# A helical minibinder against a DUF2058 protein

The starting design was a 64-residue minibinder of three helices, modelled against a DUF2058 domain-containing protein from Gammaproteobacteria. All structures and effects described here came from computational prediction, and real binding may differ.

Target sequence: MALSLQEQLLKAGLTNEKKAKKAKKNSKKTRDLKREVKAAAEEKRQAQLQKDKALNEEIKRQAEQKAIQAQIKQLIEMNSLELPGSNKTVTYNFTDDNKVKTLEVSDKIQKQLASGLLSIVRVSQAEDDYAVIPSVVSDKIALRDESVLVAQNQLEEPDEDDPYADYVIPDDLMW

Starting binder sequence: SRAEEMRFYKRMMQRALKEDNFYEFYYALDRAYDRFGPELGLNLTLAQVPERARADFERFKAAQ

Predicted structure:
């Protein structure tokens, strides 16, 4: 063992530099791996947030559709005309999904269906579940769900040469 | 035009009164409220229009 003091110090310094380079290399490798793990975790978290957002939007859309269908159901229930039994009825023919369907109606209801003042709507998905409602109501329903409207004739318009001019409309409705 | 629409609905109501046809009156009244109601400050709900239409129809028949 014949190393000078300078050689021992140099050898000790070289060993310290080698340990420092190995520690620096291992520290960088560990830091890079931590960044990769954090980036992967953030990507997974952002993907989950987008999935949750899409699910919430779907839930909202389904709730809006359910509210629309509930509103339509209520409009039909509140405005359905009572149809007579089999006595003193006429058969009214209409088309649903390219099939001829029938309802038994009074003569008055038949005339109002033919003039376009009453309409036929689908009450449920059950076969032959129809209701007769005022066309003004069916028009509002059709704005929400067009498929509910089954049959509606063209409205008969009054003539400009009006024989009804003697009938008074009070001023509180003169617009 | 606006004036033509008002006359059209008025004529529908007049015919409805002569013919005792509530559903024609209701149609005309609802269309008129939908078209002109906001300008007149009328804010009837969909459920309130049929009740108003029945009341006005009977009142107007009585006034003839």
């Amino acid at each position: 063992m014949a190393l000078s003091l300078q050689e021992q110090l140099l050898k000790a310094g070289l060993t310290n530099e080698k340990k420092a380079k190995k520690a620096k290399k291992n520290s960088k490798k560990t830091r890079d791996l931590k960044r990769e793990v954090k980036a992967a975790a953030e990507e997974k978290r952002q993907a989950q947030l987008q999935k949750d957002k899409a699910l919430n939007e779907e839930i909202k859309r389904q709730a809006e559709q359910k509210a629309i269908q509930a509103q339509i159901k209520q409009l039909i229930e509140m405005n359905s005309l009572e149809l007579p039994g089999s006595n003193k009825t006429v058969t009214y023919n209409f088309t649903d999904d390219n099939k001829v369907k029938t309802l038994e109606v009074s003569d008055k209801i038949q005339k109002q269906l033919a003039s376009g003042l009453l309409s036929i709507v689908r009450v449920s998905q059950a076969e032959d579940d129809y209701a007769v409602i005022p066309s003004v109501v069916s028009d509002k329903i059709a704005l929400r769900d067009e498929s509910v409207l089954v049959a509606q004739n063209q409205l008969e318009e009054p003539d400009e040469d009006d024989p009804y001019a003697d009938y008074v409309i009070p001023d509180d409705l003169m617009w | 035009s606006r004036a033509e629409e008002m006359r059209f609905y008025k004529r529908m109501m007049q015919r409805a009164l002569k013919e005792d046809n509530f559903y024609e009156f209701y149609y005309a009244l609802d269309r008129a409220y939908d078209r002109f109601g906001p300008e007149l400050g009328l804010n009837l709900t969909l459920a309130q229009v049929p009740e108003r239409a029945r009341a006005d129809f009977e009142r107007f028949k009585a006034a003839q």

Below, residues numbered up to 64 belong to the binder, and all higher numbers to the target. The binder's first helix lay along the target's long, acidic tail, touching Pro158, Tyr164, Tyr167 and Ile169. Its second helix met a largely nonpolar patch formed by Leu117, Pro134 and Val136, with Lys140 alongside. The tail continued past the third helix and ended at Trp175, which rested against the binder's Leu40.

Each step was made on the baseline, the best design up to that point, and compared with it.

## The end of the tail and its binder partners

The first step put arginine in place of Met13 and leucine in place of Glu24, and was predicted to impair binding. Met13 had packed on the target's Ile169, whereas the arginine reached Leu173 and Trp175 and hydrogen-bonded to the latter's backbone. Leu24 kept the glutamate's contact with Leu117. Nearby, the binder's Arg11 lost its hold on Pro158 and Glu160, so gains at the tip of the tail may have cost contacts farther up. Neither replacement was kept.

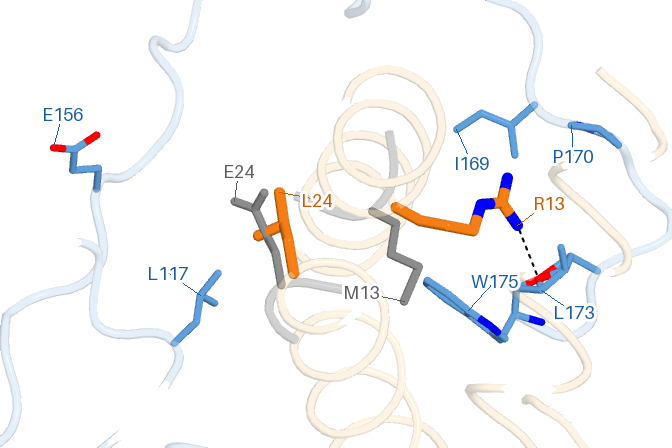
Arginine in place of Met13 and leucine in place of Glu24, with old side chains gray, new ones orange, and target residues, including Leu117, Ile169 and Trp175, blue. These views use one predicted model apiece and draw its polar contacts as dashes; the text goes by what most predictions agree on, which may be fewer bonds.

Glutamate in place of Asp30, together with arginine in place of Leu40, was predicted to impair binding severely. Asp30 had touched Val136 and formed a salt bridge with Lys140, while Leu40 had packed on Trp175. The variant could not be placed reliably and was discarded. Glutamate preserves the charge, so trading a compact hydrocarbon for a cation seemed the likelier cause.

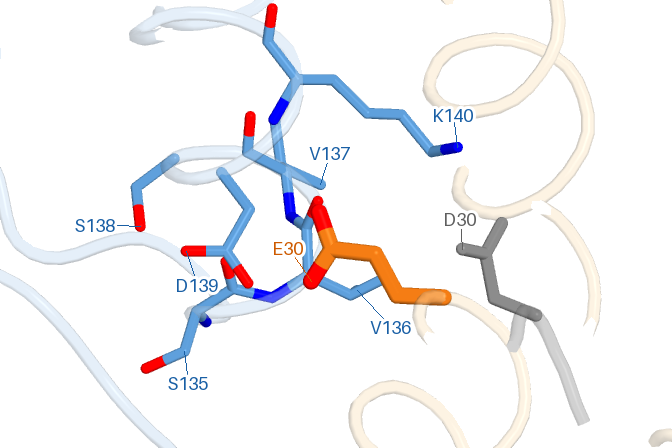
Glutamate in place of Asp30, laid onto the earlier pose beside the target's Val136 and Lys140.

With asparagine in place of Leu40 and aspartate in place of Glu58, binding was again predicted to be greatly impaired, and no dependable pose emerged. Glu58, in the third helix, had no steady partner on the target. Suspicion therefore fell on position 40, where a small polar amide would offer Trp175 little nonpolar surface. The baseline stood.

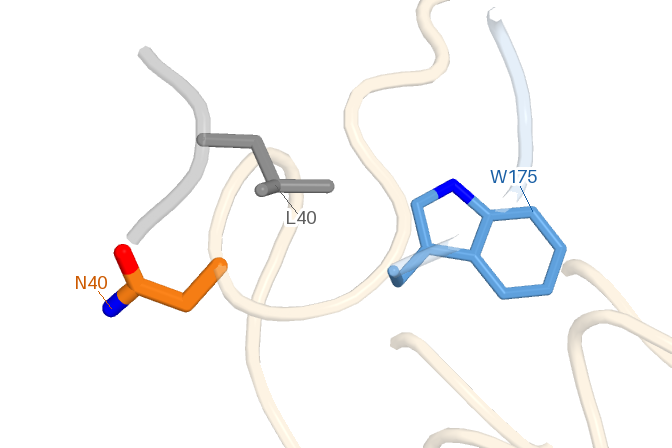
Asparagine in place of Leu40, laid onto the earlier pose near the target's Trp175.

Proline in place of Asp56 and histidine in place of Gln64 were also predicted to impair binding heavily. Asp56 had only grazed Leu173, but the terminal Gln64 had packed on Tyr167 and Val168 and hydrogen-bonded to the Val168 backbone. The new arrangement was too uncertain to read. Proline lacks a backbone amide hydrogen and may have disrupted the third helix, though either replacement could have contributed. Both were dropped.

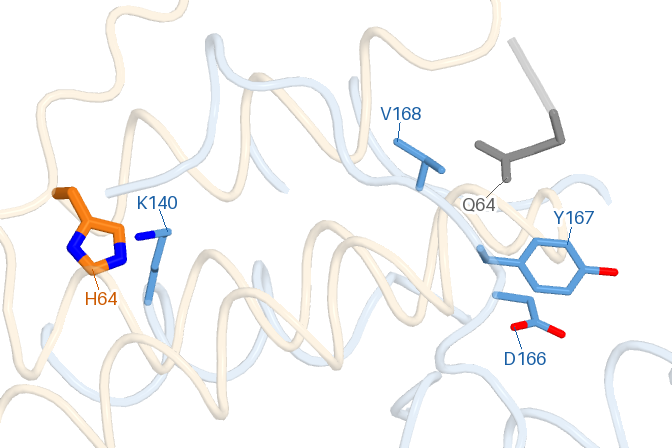
Histidine in place of Gln64, laid onto the earlier pose by the target's Tyr167 and Val168.

## Around Asn79, Val136 and Lys140

Lysine in place of Pro50 was predicted to improve binding. The proline, in the third helix, had scarcely reached the target's Asn79, and the lysine formed a hydrogen bond with it. Its length and donor group plausibly suited this polar partner. Among other adjustments, the binder's Arg31 gained a salt bridge with Asp139, while Leu46 moved from Leu75 to Val137. This design became the baseline.

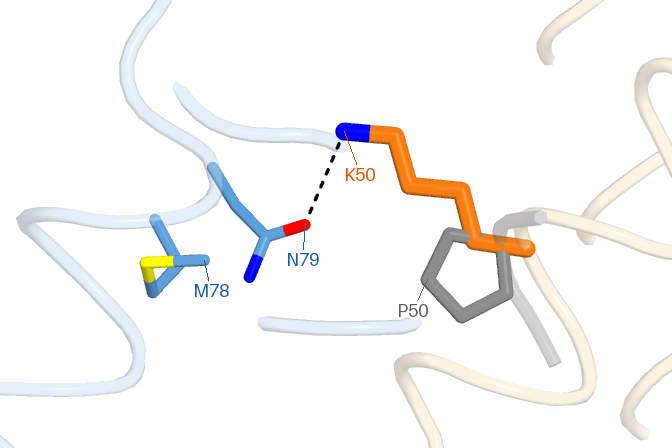
Lysine in place of Pro50, with the target's Met78 and Asn79.

A large impairment of binding was predicted for tryptophan in place of Tyr27 combined with lysine in place of Arg59. Tyr27 had packed on Ser135, Val136 and Leu155, and Arg59 had paired with Asp172. With no trustworthy pose, crowding by the larger ring could not be told apart from disturbance of that salt bridge. The pair was set aside.

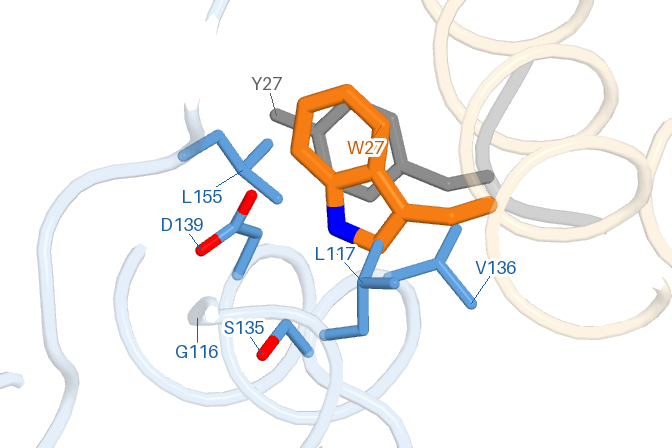
Tryptophan in place of Tyr27, laid onto the earlier pose among the target's Ser135, Val136 and Leu155.

The next step, phenylalanine in place of Tyr26 and glutamate in place of Asp30, was predicted to improve binding. Phe26 retained the contacts with Pro134 and Val136 and added Val137, a nonpolar setting where a hydroxyl probably had little to offer. Glu30 kept Val136 and the Lys140 salt bridge, and its longer chain also packed on that lysine. Both entered the baseline, their shares of the gain unresolved. This tolerance of Glu30 pointed further toward Arg40 as the cause of the earlier setback.

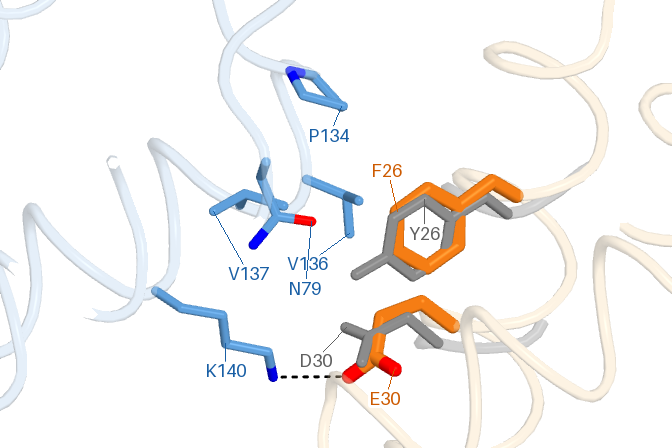
Phenylalanine in place of Tyr26 and glutamate in place of Asp30, facing the target's Pro134, Val136, Val137 and Lys140.

## The second helix and its surroundings

Pairing glutamate in place of Asp34 with arginine in place of Leu40 was predicted to impair binding sharply, and was not pursued. Asp34 had formed another salt bridge with Lys140, which glutamate could in principle preserve. No reliable pose was found, as in the earlier steps that put a polar residue at position 40. That pattern suggested that Trp175 needed a nonpolar neighbour there.

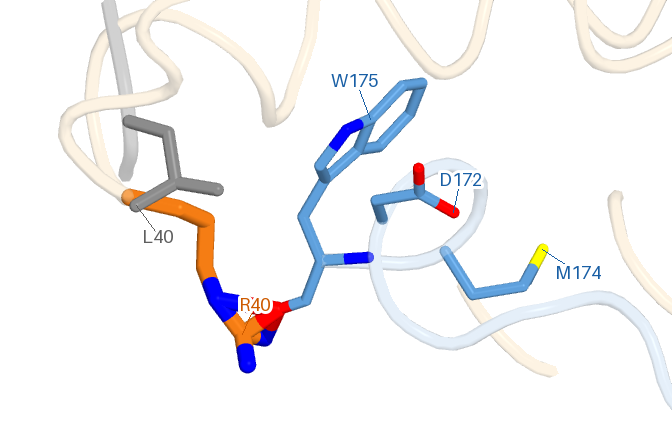
Arginine in place of Leu40, near the target's Asp172, Met174 and Trp175.

Histidine in place of Phe8 and tryptophan in place of Tyr27 were predicted to impair binding markedly, leaving the baseline unchanged. Phe8, in the first helix, had packed on Glu157 and Pro158, and Tyr27 on Val136 and Leu155. The pose was again undetermined. Trp27 had now appeared in two such variants, suggesting a poor fit for its bulky ring, although it was never tried alone.

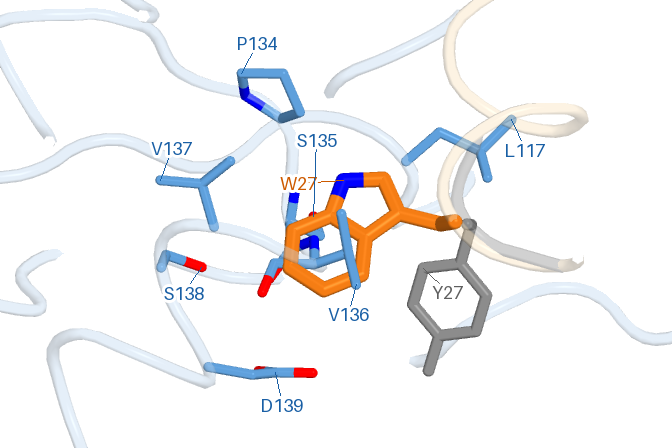
Tryptophan in place of Tyr27, laid onto the earlier pose near the target's Leu117, Val136 and Asp139.

Arginine in place of Tyr27, with methionine in place of Leu40, was predicted to impair binding. Arg27 still touched Leu155 and gained a salt bridge with Glu157, but gave up Val136. Met40 continued to pack on Trp175, consistent with a preference for nonpolar side chains. The added charge pairing may not have repaid the lost aromatic packing, and neither replacement was retained.

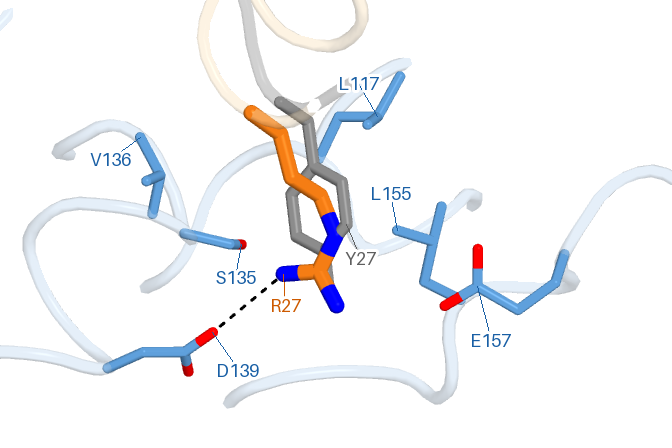
Arginine in place of Tyr27, with the target's Val136, Leu155 and Glu157.

Predicted binding hardly changed with phenylalanine in place of Tyr33 and aspartate in place of Phe36. Tyr33 had only brushed Leu173, whereas Phe33 packed on Met174 and Trp175. Position 36 went the other way, from packing on Trp175 to marginal contact with the tail. The gain and loss may have cancelled, and the baseline stayed.

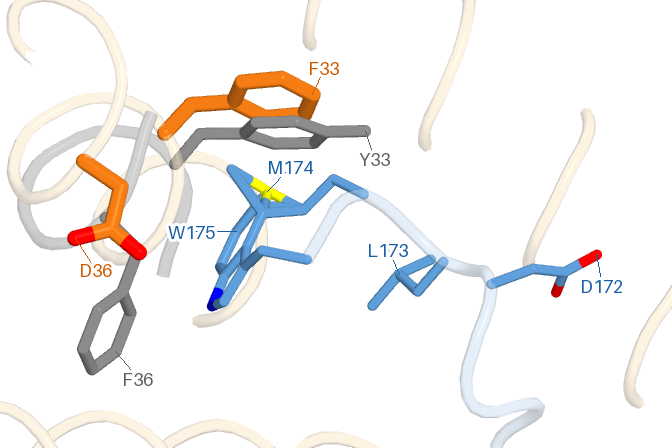
Phenylalanine in place of Tyr33 and aspartate in place of Phe36, beside the target's Leu173, Met174 and Trp175.

Glycine in place of Ala16 and glutamate in place of Asp34 were predicted to improve binding. Position 16, in the first helix, had no steady target contact before or after, and Glu34 kept the Lys140 salt bridge, so the direct contacts did not explain the gain. Elsewhere, the binder's Asp20 paired with Lys108, Tyr27 reached Leu117 and Leu46 regained Lys140, perhaps through a small change in seating. Both replacements were carried forward.

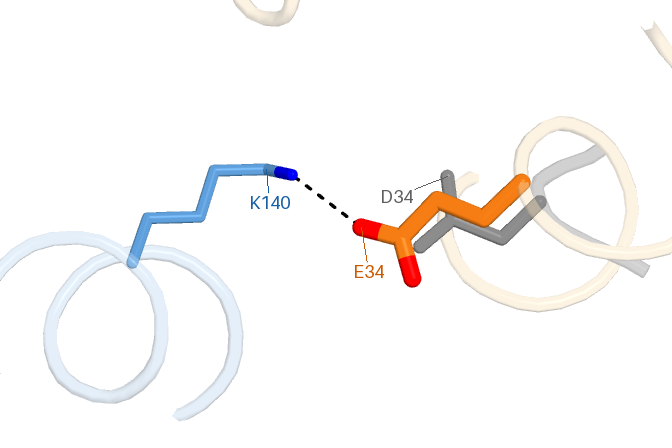
Glutamate in place of Asp34, with the target's Lys140.

## Leu117 and the middle of the tail

Lysine in place of Glu24, on its own, was predicted to impair binding severely. The packing on Leu117, which both glutamate and leucine had provided, disappeared. The binder shifted, and its first helix lost contacts with Pro158 and Ile169. The positive charge may have been unwelcome on this side of the interface, which included the target's Lys108, though no direct repulsion was evident. Glu24 remained.

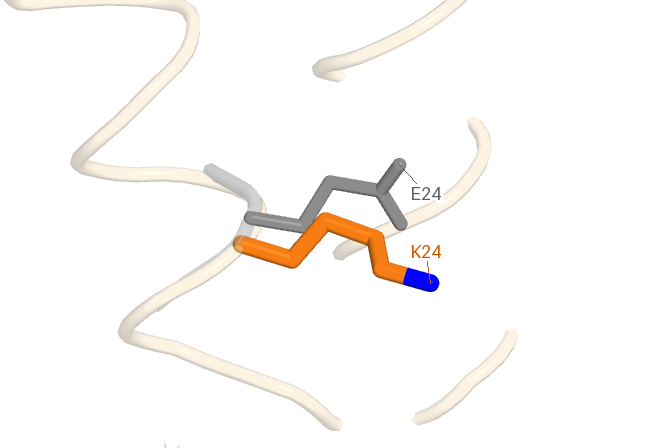
Lysine in place of Glu24, with the old binder laid onto the new pose and no target residue close enough to draw.

For leucine in place of Glu30 and histidine in place of Phe60, binding was predicted to be far poorer. Leu30 still touched Val136 but could not pair with Lys140. Phe60 had packed on Pro170 and Leu173, while the more polar histidine only skimmed Val168. The pose moved, and the binder's Gln14 lost its hydrogen bond to the Tyr167 backbone. Either loss could have unseated the binder, and both replacements were rejected.

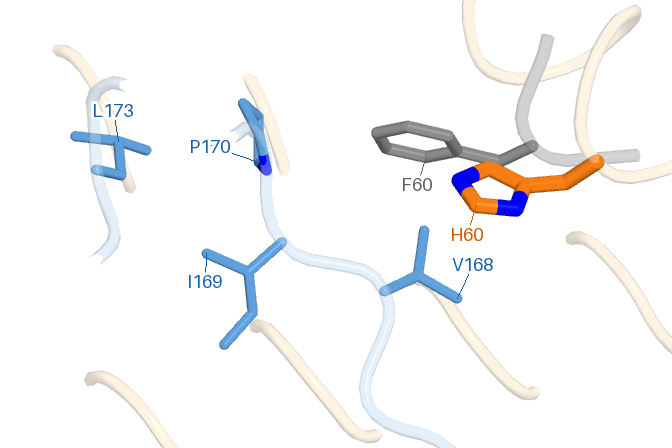
Histidine in place of Phe60, with the target's Val168, Ile169, Pro170 and Leu173.

Methionine in place of Leu17 and serine in place of Arg59 were predicted to impair binding and were left behind. Met17 packed on Tyr167 as leucine had, and position 59 by now had no steady partner with either residue. The cause may have been indirect: despite some new contacts elsewhere, the binder's Gln14, Arg15 and Lys18 lost packing on Ile169, Tyr164 and Tyr167, respectively.

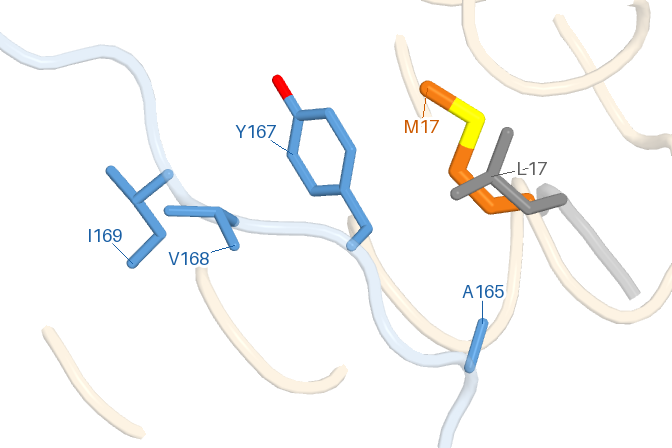
Methionine in place of Leu17, with the target's Tyr167 and Ile169.

## Val137 and the two ends of the tail

Isoleucine in place of Leu46 left predicted binding essentially unchanged. It kept Val137 and Lys140 and added Val136, while the binder's Glu30 lost packing on Lys140 and Lys10 lost Ile169. Either branched hydrocarbon appeared to suit the site, and leucine stayed.

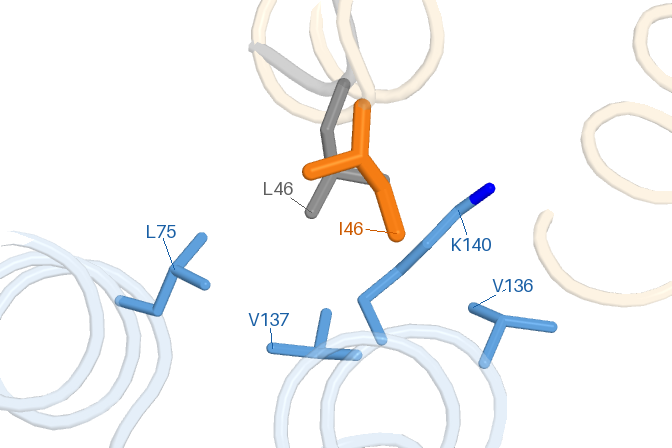
Isoleucine in place of Leu46, with the target's Val136, Val137 and Lys140.

Asparagine in place of Arg15 and valine in place of Leu42 were predicted to impair binding greatly. Arg15 had hydrogen-bonded to the Glu156 backbone and packed on Pro158 and Tyr164, while Leu42, in a loop, had touched Trp175. The binder adopted a different pose, with Asn15 at Leu117 and Val42 at Asp172. The shorter side chains probably could not span the original contacts, and neither was kept.

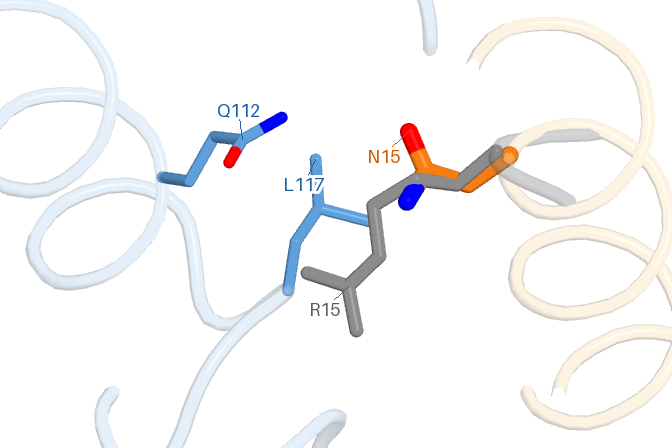
Asparagine in place of Arg15, near the target's Gln112 and Leu117, with the old binder laid onto the new pose.

Little change in binding was predicted for tyrosine in place of Phe8 with phenylalanine in place of Tyr33. Tyr8 preserved the packing on Glu157 and Pro158 and added a hydrogen bond to Glu157. Phe33 exchanged the tyrosine's hydrogen bond to the Leu173 backbone for packing on Met174 and Trp175. These trades seemed to balance, and the baseline held.

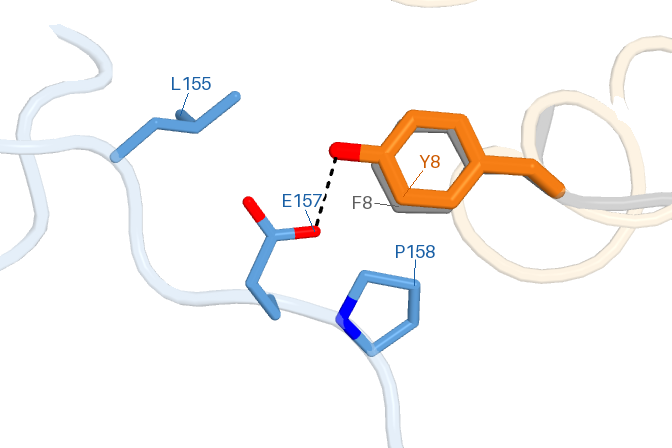
Tyrosine in place of Phe8, with the target's Leu155, Glu157 and Pro158.

Tryptophan in place of Phe36 and alanine in place of Leu42 were predicted to leave binding about the same. Phe36's faint contact with Met174 vanished, as did Leu42's packing on Trp175 and the salt bridge between the binder's Asp20 and Lys108. These contacts thus appeared dispensable, which hinted that Asn15 had been the more harmful partner of Val42. Neither replacement was adopted.

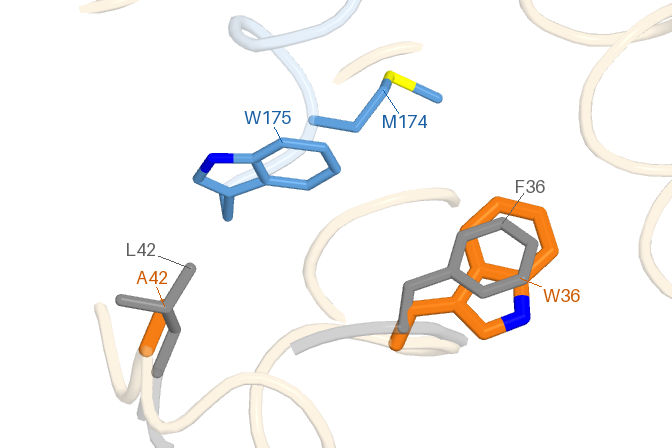
Tryptophan in place of Phe36 and alanine in place of Leu42, near the target's Met174 and Trp175.

## The interface as a whole

The best design carried glycine in place of Ala16, phenylalanine in place of Tyr26, glutamate in place of both Asp30 and Asp34, and lysine in place of Pro50. It was predicted to bind far better than the start, with a confidently modelled interface.

Final binder sequence: SRAEEMRFYKRMMQRGLKEDNFYEFFYALERAYERFGPELGLNLTLAQVKERARADFERFKAAQ

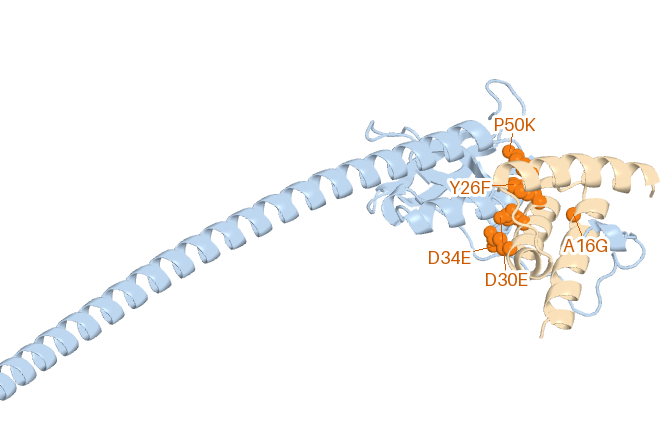
The final complex, with the target pale blue, the binder pale orange and the side chains that differ from the start as orange spheres.

On the target's nonpolar patch, the predictions favored aromatic rings of moderate size: Phe26 on Pro134, Val136 and Val137, and Tyr27 on Leu117, Val136 and Leu155, with a branched hydrocarbon at position 46. Around it they favored complementary polar groups: glutamates at 30 and 34 for Lys140, Arg31 for Asp139, and Lys50 for Asn79. Along the tail they favored keeping an aromatic ring at 8 and the long Arg15 by Pro158, Gln14 and Leu17 at Tyr167, Phe60 on Pro170 and Leu173, and a nonpolar residue at 40 against Trp175. Positions 33, 36 and 42 looked more forgiving.

The clearest replacement to avoid was lysine at 24, which was disfavored on its own. Evidence from paired replacements also argued against polar residues at 40, tryptophan or arginine at 27, shortening Arg15, proline at 56, and giving up the charge at 30 together with the nonpolar ring at 60.